# A nanobody against a DUF2087 domain

A methionine sits in a loop of this target, a DUF2087 domain-containing protein from Gammaproteobacteria, just ahead of two arginines and a histidine. Acidic helical residues and another arginine-bearing loop complete the site. The binder is a nanobody, with binding loops CDR1, CDR2 and CDR3.

Target sequence: MTALEEAEDLLRKLLRPGRLQGFPSHPDRRDTVLAVAAGALMRRHPYGEKEINELLIDWLKSVRARIDHVTLRRRMVDCGFLKRTRDGSRYLLNYGRVAGVLGDPAPRVDAGVILANARHRTTRT

Starting nanobody: QVQLQESGGGLVQAGGSLRLSCAASGSDISFNPMGWYRQAPGKQREFVAISGITITLYAGSVKGRFTISRDNAKNTVYLQMNSLEPEDTAVYYCNVDLLGREYWGQGTQVTVSA

Modelled complex:
Amino acid sequence: MTALEEAEDLLRKLLRPGRLQGFPSHPDRRDTVLAVAAGALMRRHPYGEKEINELLIDWLKSVRARIDHVTLRRRMVDCGFLKRTRDGSRYLLNYGRVAGVLGDPAPRVDAGVILANARHRTTRT
Amino acid sequence: QVQLQESGGGLVQAGGSLRLSCAASGSDISFNPMGWYRQAPGKQREFVAISGITITLYAGSVKGRFTISRDNAKNTVYLQMNSLEPEDTAVYYCNVDLLGREYWGQGTQVTVSA
């Protein structure tokens, strides 16, 4: 099973209730969720704070999460999926960290599609 | 493999308009960010505009003058450049960001004369 297939399987389980209810406590599962969220970013774009916030807000909506975007952003920084400049003005995707979780070359995982399939109770293999 | 081909560059007088096109061939790219960067002589390549998955972004220096649009049926992104200024003179590069892979076009020259 590829890293992509493993991440998709985990997301199907986490999204089965019809929403992302919270961050998994287990580090491997937490890292998978954060890597998938980070995969919504463009690899080489230095995001301003407003830009990254808008993107994360939209990602959280796509998985119907009740987690606020500041919490998600902080987790992504703390767990190494985002790099922050010293003055906090810019954010960059840490591709190496994402690839460590999802495989290299890392695929872009569409969590919104996974949620849509879970709500229809359709299994795709 | 994705191949990107830019077109539409050229010489134009200040105040004029150009429309750049970037056609992608190869793998399905419909859910991935595509956009434009530019590099003037002696300067670093800089962001111009990106048609992302959920948001569209513009560099501050081009807001209101440039418009990015996308035709997923043709796997093509466009940059409509209006009110061109000499400072817009650069090689314009198309980019697609597949996360684990990224692709760049060869570039198309835009020259804006005073």

Every structure and every effect on binding here comes from a computer model, and none is measured. Residues are numbered sequentially along each chain, without an antibody numbering scheme. Each design makes substitutions in the template, meaning the best nanobody so far, and is compared with it.

## Charged and nonpolar contacts of CDR2 and CDR3

What do glutamate in place of Ile55 and arginine in place of Glu102 do to binding? They are predicted to weaken it greatly. The binder's Glu102 forms a salt bridge with target Arg44, while its Ile55 grazes target Glu51, Leu55 and Asp58. The design has no reliable pose, and either substitution could be responsible, since each brings like charges together.

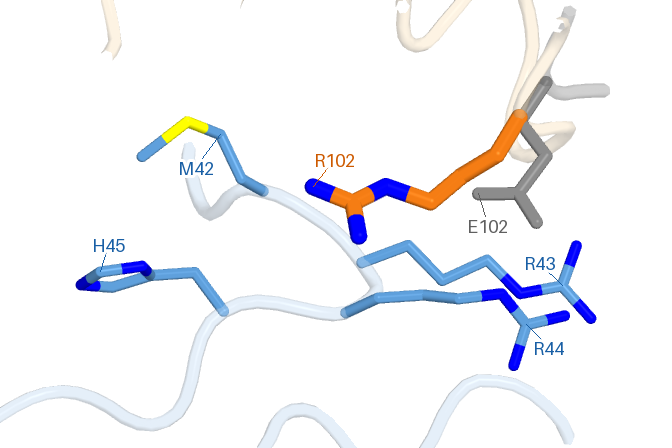
Arginine in place of Glu102, laid onto the template's pose near target Arg43 and Arg44, with the old side chain gray, the new one orange and target residues blue. Throughout, dashed lines are the polar contacts of just the one model drawn; only those that persist from model to model count as bonds in the text.

Is methionine in place of Leu99 an upgrade over the template? No, it is a large predicted downgrade. In CDR3, Leu99 nestles against target Gly39, Tyr95, Ala106 and Arg108, and its backbone hydrogen-bonds to target Arg43. With methionine, the model cannot settle on a pose. This spot may suit a compact, branched side chain better than a long, flexible one.

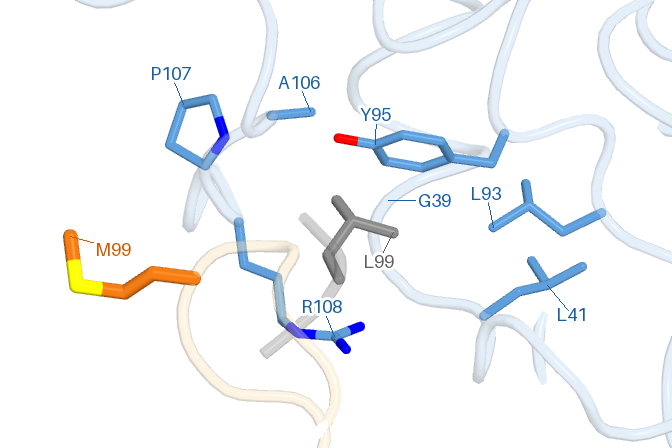
Methionine in place of Leu99, overlaid on the template's pose among target Gly39, Tyr95, Ala106 and Arg108.

## CDR1 and the contacts around the methionine loop

Should tryptophan in place of Asn32 be avoided? No, it boosts predicted binding, and this design becomes the template. Asparagine's hydrogen bond to target Arg108 disappears, and tryptophan makes no lasting contact, so the position itself does not explain the gain. The benefit may be indirect: the binder's Ile50, Leu57 and Glu102 gain packing against target His45, Tyr47 and Arg43, respectively.

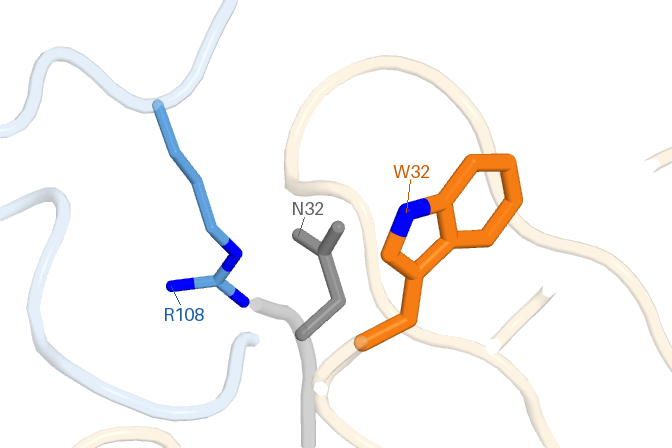
Tryptophan in place of Asn32, shown with target Arg108.

Does valine in place of Met34 strengthen binding? No, modelled binding gets weaker. This CDR1 methionine only brushes target Met42, and valine has no consistent contact. The binder's Ile53 also loses its packing on target Arg108, as do its Asp97 and Glu102 on target Arg43. In this template, the smaller side chain may alter how the loops sit.

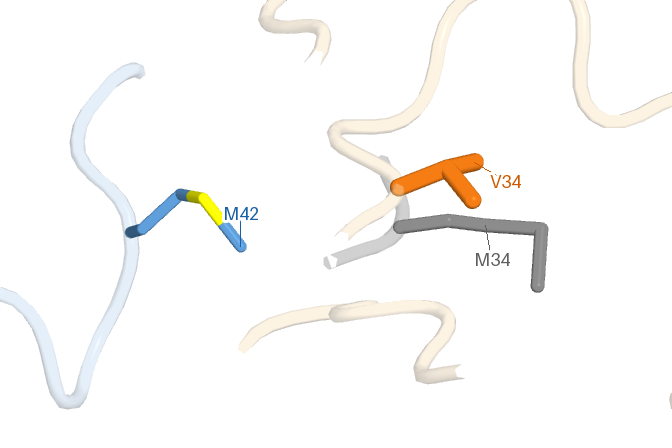
Valine in place of Met34, shown with target Met42.

What does histidine in place of Leu57 do to binding? It weakens predicted binding sharply. This CDR2 leucine lies against target Tyr47 and Glu51, and the histidine design cannot be placed with confidence. A flat, polar ring is probably a poor match for the surface that leucine covers.

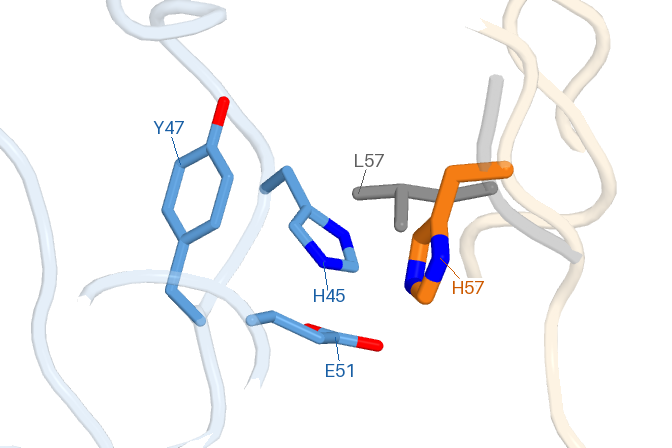
Histidine in place of Leu57, set onto the template's pose beside target His45, Tyr47 and Glu51.

Are asparagine in place of Pro33 and phenylalanine in place of Gly35 an upgrade? No, the model makes them a steep downgrade, with no dependable pose. The binder's Pro33 rests on target Met42 and Arg108, and its Gly35 lies at the edge of that methionine. Losing proline's rigid, nonpolar ring could hurt, as could crowding from phenylalanine.

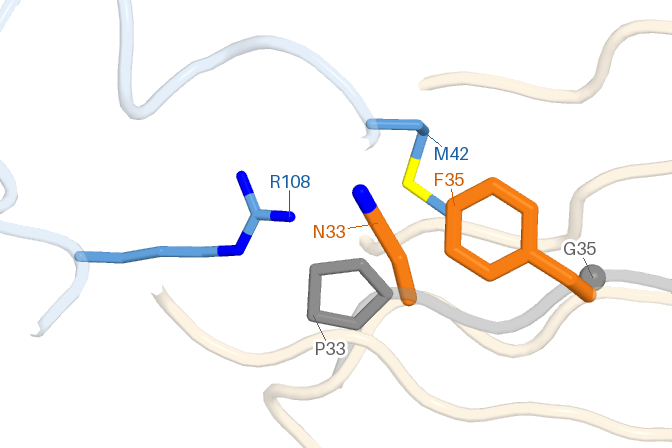
Asparagine in place of Pro33 and phenylalanine in place of Gly35, overlaid on the template's pose near target Met42 and Arg108.

Should phenylalanine in place of Pro33, leucine in place of Ile55 and glutamate in place of Gly100 be avoided? As a set, yes: predicted binding drops steeply, and no convincing pose emerges. Besides replacing the proline that meets target Met42, the design alters a marginal CDR2 contact and the glycine whose backbone hydrogen-bonds to that of target Ala106. The blame cannot be assigned to any one substitution.

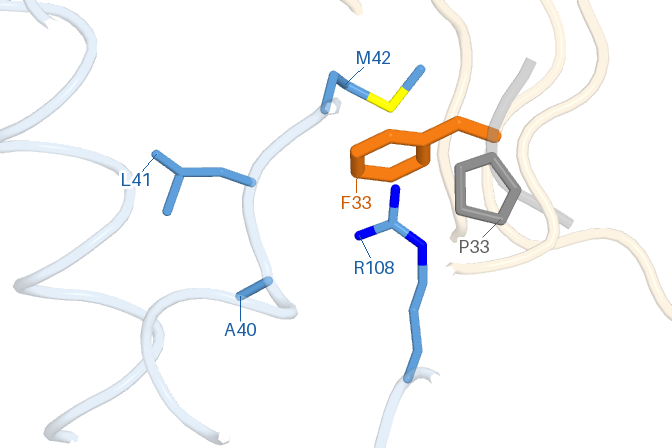
Phenylalanine in place of Pro33, laid onto the template's pose beside target Ala40, Leu41, Met42 and Arg108.

## The CDR3 turn and the acidic helix

Do glutamine in place of Asp97 and tryptophan in place of Gly100 strengthen binding? No, predicted binding stays about the same, and the template stands. Glutamine keeps aspartate's contacts with target Met42 and Arg43 but loses the salt bridge and backbone hydrogen bond to target Arg108. Tryptophan spreads across target Gly39, Arg43, Leu93, Tyr95, Pro105 and Ala106. The pose shifts, and the binder's Leu99 loses its hydrogen bond to target Arg43, so gains and losses may cancel.

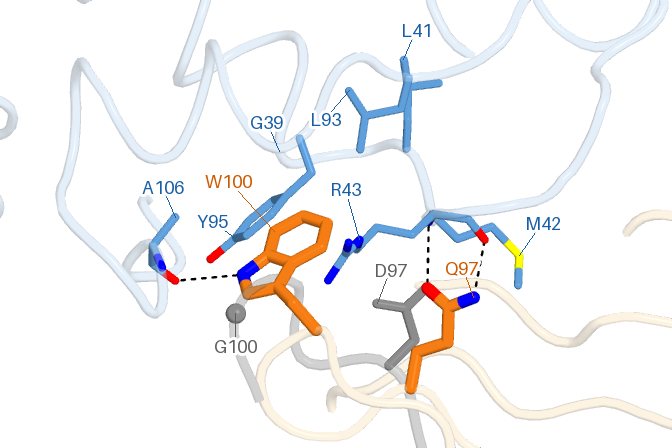
Tryptophan in place of Gly100 and glutamine in place of Asp97, with target Met42, Arg43, Leu93, Tyr95 and Ala106.

What does aspartate in place of Thr54 do to binding? It is expected to weaken it severely. This CDR2 threonine packs against target Asp58, whereas aspartate hardly reaches it, and the binder's neighboring Ile53 loses its packing on target Ala40 and Arg108. Repulsion between the carboxylates is a likely cause.

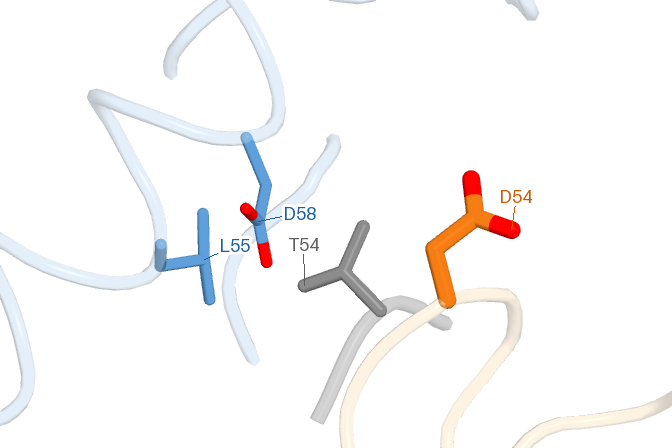
Aspartate in place of Thr54, shown with target Leu55 and Asp58.

Are aspartate in place of Gly52 and proline in place of Gly100 an upgrade? No, they are a major predicted downgrade, leaving the pose uncertain. The binder's Gly52 skims target Met42, where aspartate would add bulk and charge. Proline restricts the backbone and lacks an amide hydrogen, which could disrupt Gly100's bond to target Ala106. Either might be enough.

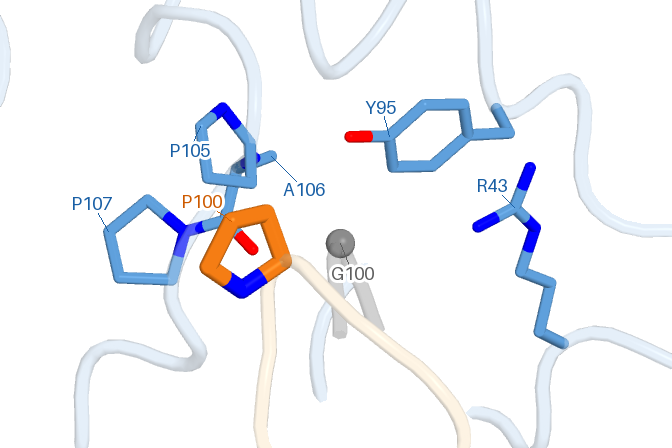
Proline in place of Gly100, set onto the template's pose near target Tyr95, Pro105 and Ala106.

Should tyrosine in place of Gly100 be avoided? Yes, computed binding falls a long way. The template's backbone pairing with target Ala106 gives way to a design with no trustworthy pose. Bulk alone is an incomplete explanation, because tryptophan fits here when accompanied by Gln97 and a shifted pose.

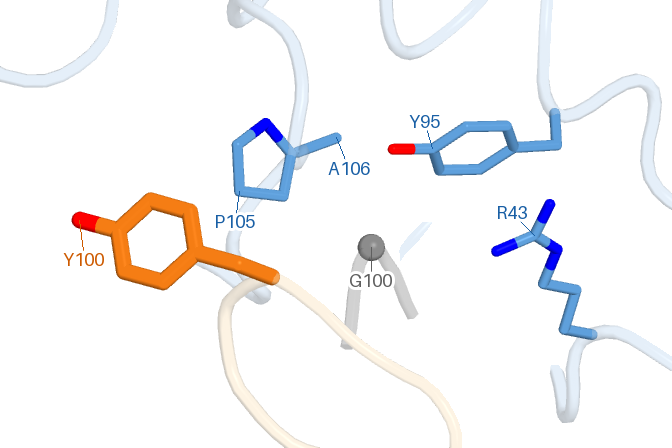
Tyrosine in place of Gly100, overlaid on the template's pose near target Arg43, Tyr95, Pro105 and Ala106.

Do alanine in place of Ile55 and leucine in place of Asn95 strengthen binding? Yes, they strengthen predicted binding, and both enter the template. Where isoleucine only grazes the helix, alanine packs against target Glu54 and Asp58, and its backbone hydrogen-bonds to the latter. In CDR3, leucine reaches target Met42, with which asparagine has no stable contact. CDR1 also gains packing, while the binder's Ile53 loses some. A closer approach to the helix and nonpolar cover for the methionine could both contribute.

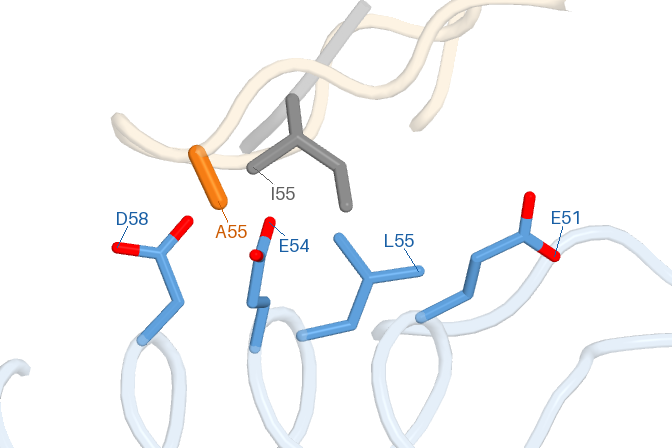
Alanine in place of Ile55, shown with target Glu51, Glu54, Leu55 and Asp58.

## The arginine loop and the surface around target Met42

What does asparagine in place of Phe31 do to binding? Nothing notable; predicted binding holds steady, and the template keeps phenylalanine. That CDR1 residue packs on target Asp110 and Val113, with a backbone hydrogen bond to target Arg108. Asparagine instead hydrogen-bonds to target Asp110, apparently an even trade.

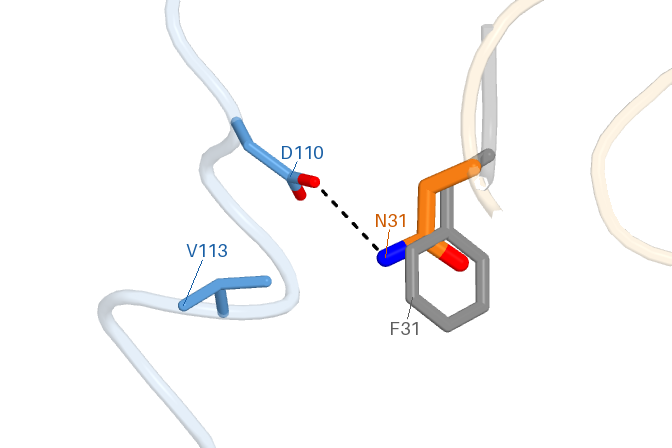
Asparagine in place of Phe31, shown with target Asp110 and Val113.

Are valine in place of Ile50 and isoleucine in place of Leu57 an upgrade? No, they are a large downgrade in the model. Valine keeps isoleucine's contact with target Met42 but loses target His45. At position 57, isoleucine retains target Glu51 and Leu55 but loses target Tyr47 and Glu54. Both substitutions preserve nonpolar character, which suggests that reach and shape matter in CDR2, though their effects cannot be separated.

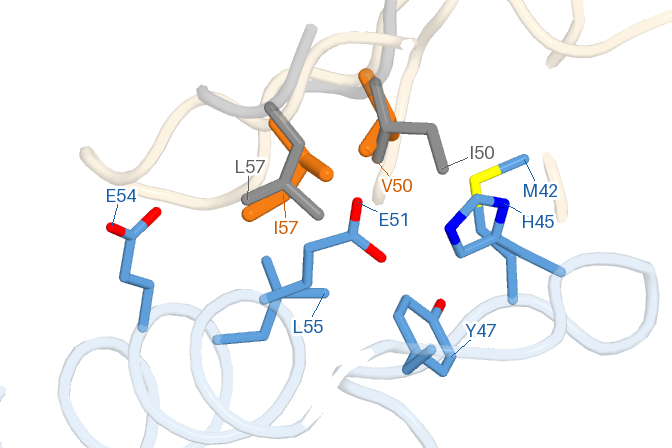
Isoleucine in place of Leu57 and valine in place of Ile50, with target Met42, His45, Tyr47, Glu51, Glu54 and Leu55.

Should asparagine in place of Phe31, proline in place of Trp32 and serine in place of Asp97 be avoided? No, together they boost predicted binding and give the new template. Asparagine keeps the backbone bond to target Arg108, but proline touches that arginine far less than tryptophan does. Serine stays on target Met42 and gives up aspartate's contacts with target Arg43. Meanwhile, the binder's Ser30 gains hydrogen bonds to target Arg108 and Asp110, and its Leu99 gains packing on that arginine. Asn31 alone is neutral, so the gain seems to need at least one of the other substitutions.

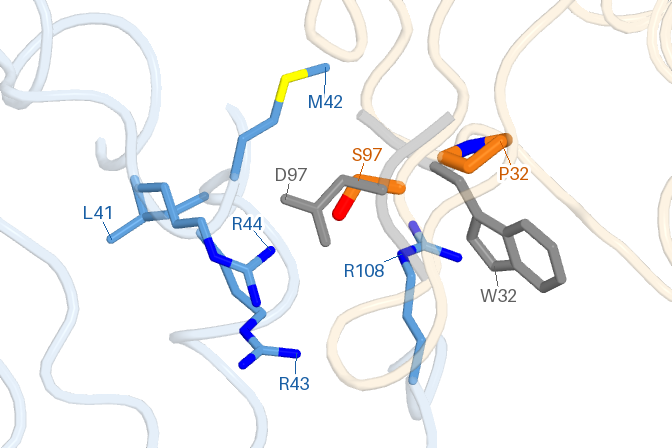
Serine in place of Asp97 and proline in place of Trp32, with target Met42, Arg43 and Arg108.

Does valine in place of Met34 strengthen binding in this template? Yes, predicted binding now improves, and valine is carried forward. Both side chains merely brush target Met42. However, the binder's Asn31 gains packing and a hydrogen bond with target Asp110, and its Pro32 settles against target Arg108, while its Ser30 and Pro33 lose contacts with that loop. Because the same substitution hurts an earlier template, its effect probably depends on the residues around it.

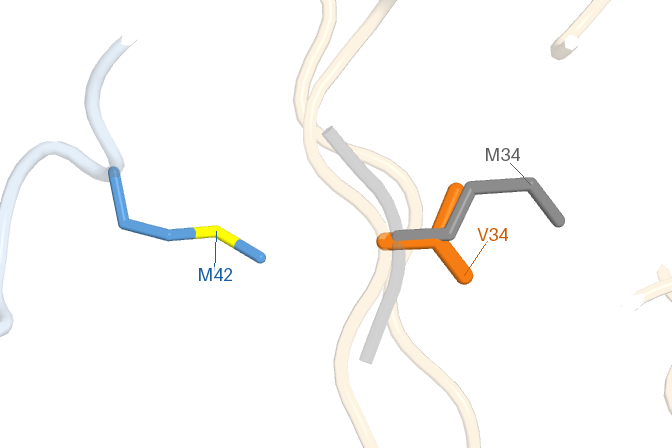
Valine in place of Met34, drawn beside target Met42.

## Side chains facing the helices and methionine loop

What do serine in place of Ile50, asparagine in place of Ile53 and lysine in place of Leu95 do to binding? They weaken modelled binding drastically, with no credible pose. The binder's Ile50 and Leu95 both cover target Met42, and its Ile53 packs and makes a backbone hydrogen bond with target Asp58. Turning all these side chains polar probably strips away nonpolar packing, but no single one can be blamed.

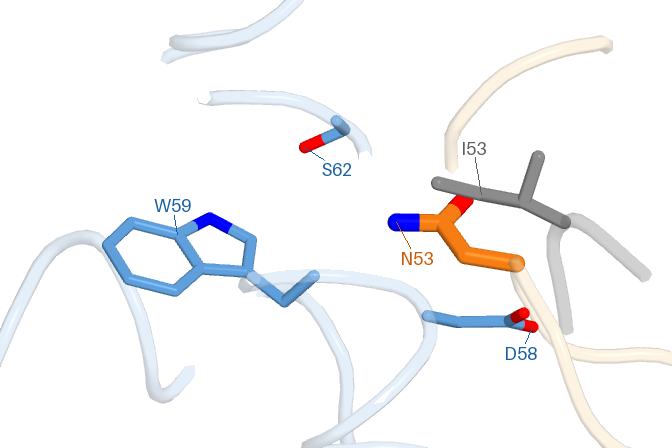
Asparagine in place of Ile53, laid onto the template's pose near target Asp58, Trp59 and Ser62.

Is arginine in place of Gly52 an upgrade? No, it is a severe predicted downgrade. This CDR2 glycine now sits just off target Leu55 and Asp58, and the arginine design finds no secure pose. Although the charge might seem to suit an acidic helix, there is probably too little room, which would also fit the aspartate result.

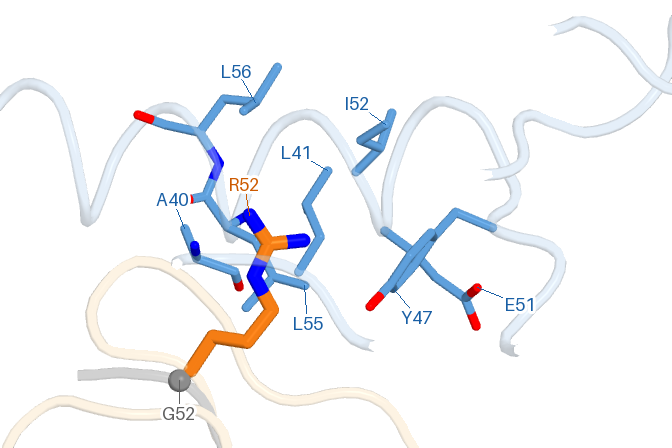
Arginine in place of Gly52, overlaid on the template's pose among target Leu41, Tyr47, Glu51 and Leu55.

Should leucine in place of Gly100 be avoided? Yes, predicted binding drops heavily. Leucine packs on target Tyr95, Val98 and Ala106 and makes a backbone hydrogen bond to target Arg43, but glycine's backbone pairing with target Ala106 is gone. The binder's Leu99 also loses target Gly39 and Ala106, so the new side chain seems to gain its contacts at its neighbor's expense.

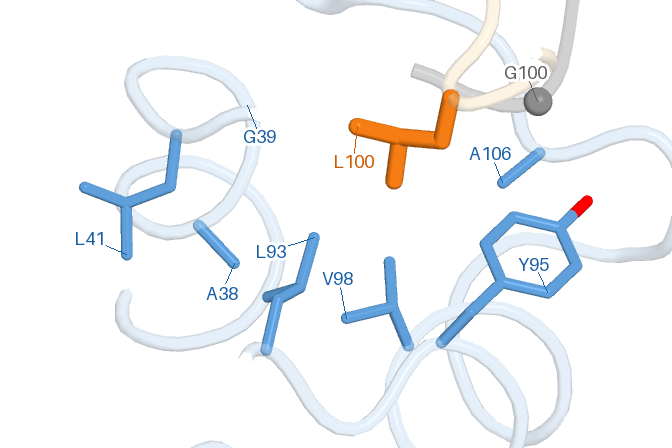
Leucine in place of Gly100, shown with target Gly39, Tyr95, Val98 and Ala106.

## The whole interface

The best design is the template that gains Val34. It differs from the start at Asn31, Pro32, Val34, Ala55, Leu95 and Ser97, has a confidently modelled interface, and is predicted to bind far better.

Its sequence: QVQLQESGGGLVQAGGSLRLSCAASGSDISNPPVGWYRQAPGKQREFVAISGITATLYAGSVKGRFTISRDNAKNTVYLQMNSLEPEDTAVYYCLVSLLGREYWGQGTQVTVSA

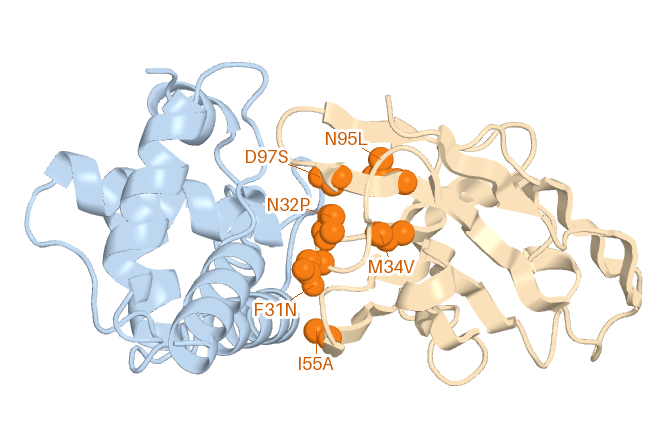
The final complex, with the target pale blue, the binder pale orange and side chains that differ from the start as orange spheres.

The predictions favor mostly nonpolar cover for target Met42, supplied by the binder's Pro33, Ile50 and Leu95, with a small Ser97 alongside. Along the acidic helix, they favor a compact CDR2: glycine at 52, a small residue at 55, and leucine at 57 reaching target Tyr47. The backbones of binder positions 53 to 55 and the Thr54 side chain hydrogen-bond to target Asp58.

In CDR3, the favored arrangement is leucine at 99 against target Gly39 and Ala106, glycine at 100 for backbone pairing, and glutamate at 102 opposite target Arg44. In CDR1, Asn31 and Pro32 meet target Asp110 and Arg108, and Val34 helps only in the later template that carries them.

The predictions argue against acidic side chains facing target Asp58, polar replacements for the packing around target Met42, and bulk at binder position 52. They also discourage reshaping the binder's Leu57 or Leu99, even conservatively, and replacing its Gly100, where no design does better than break even.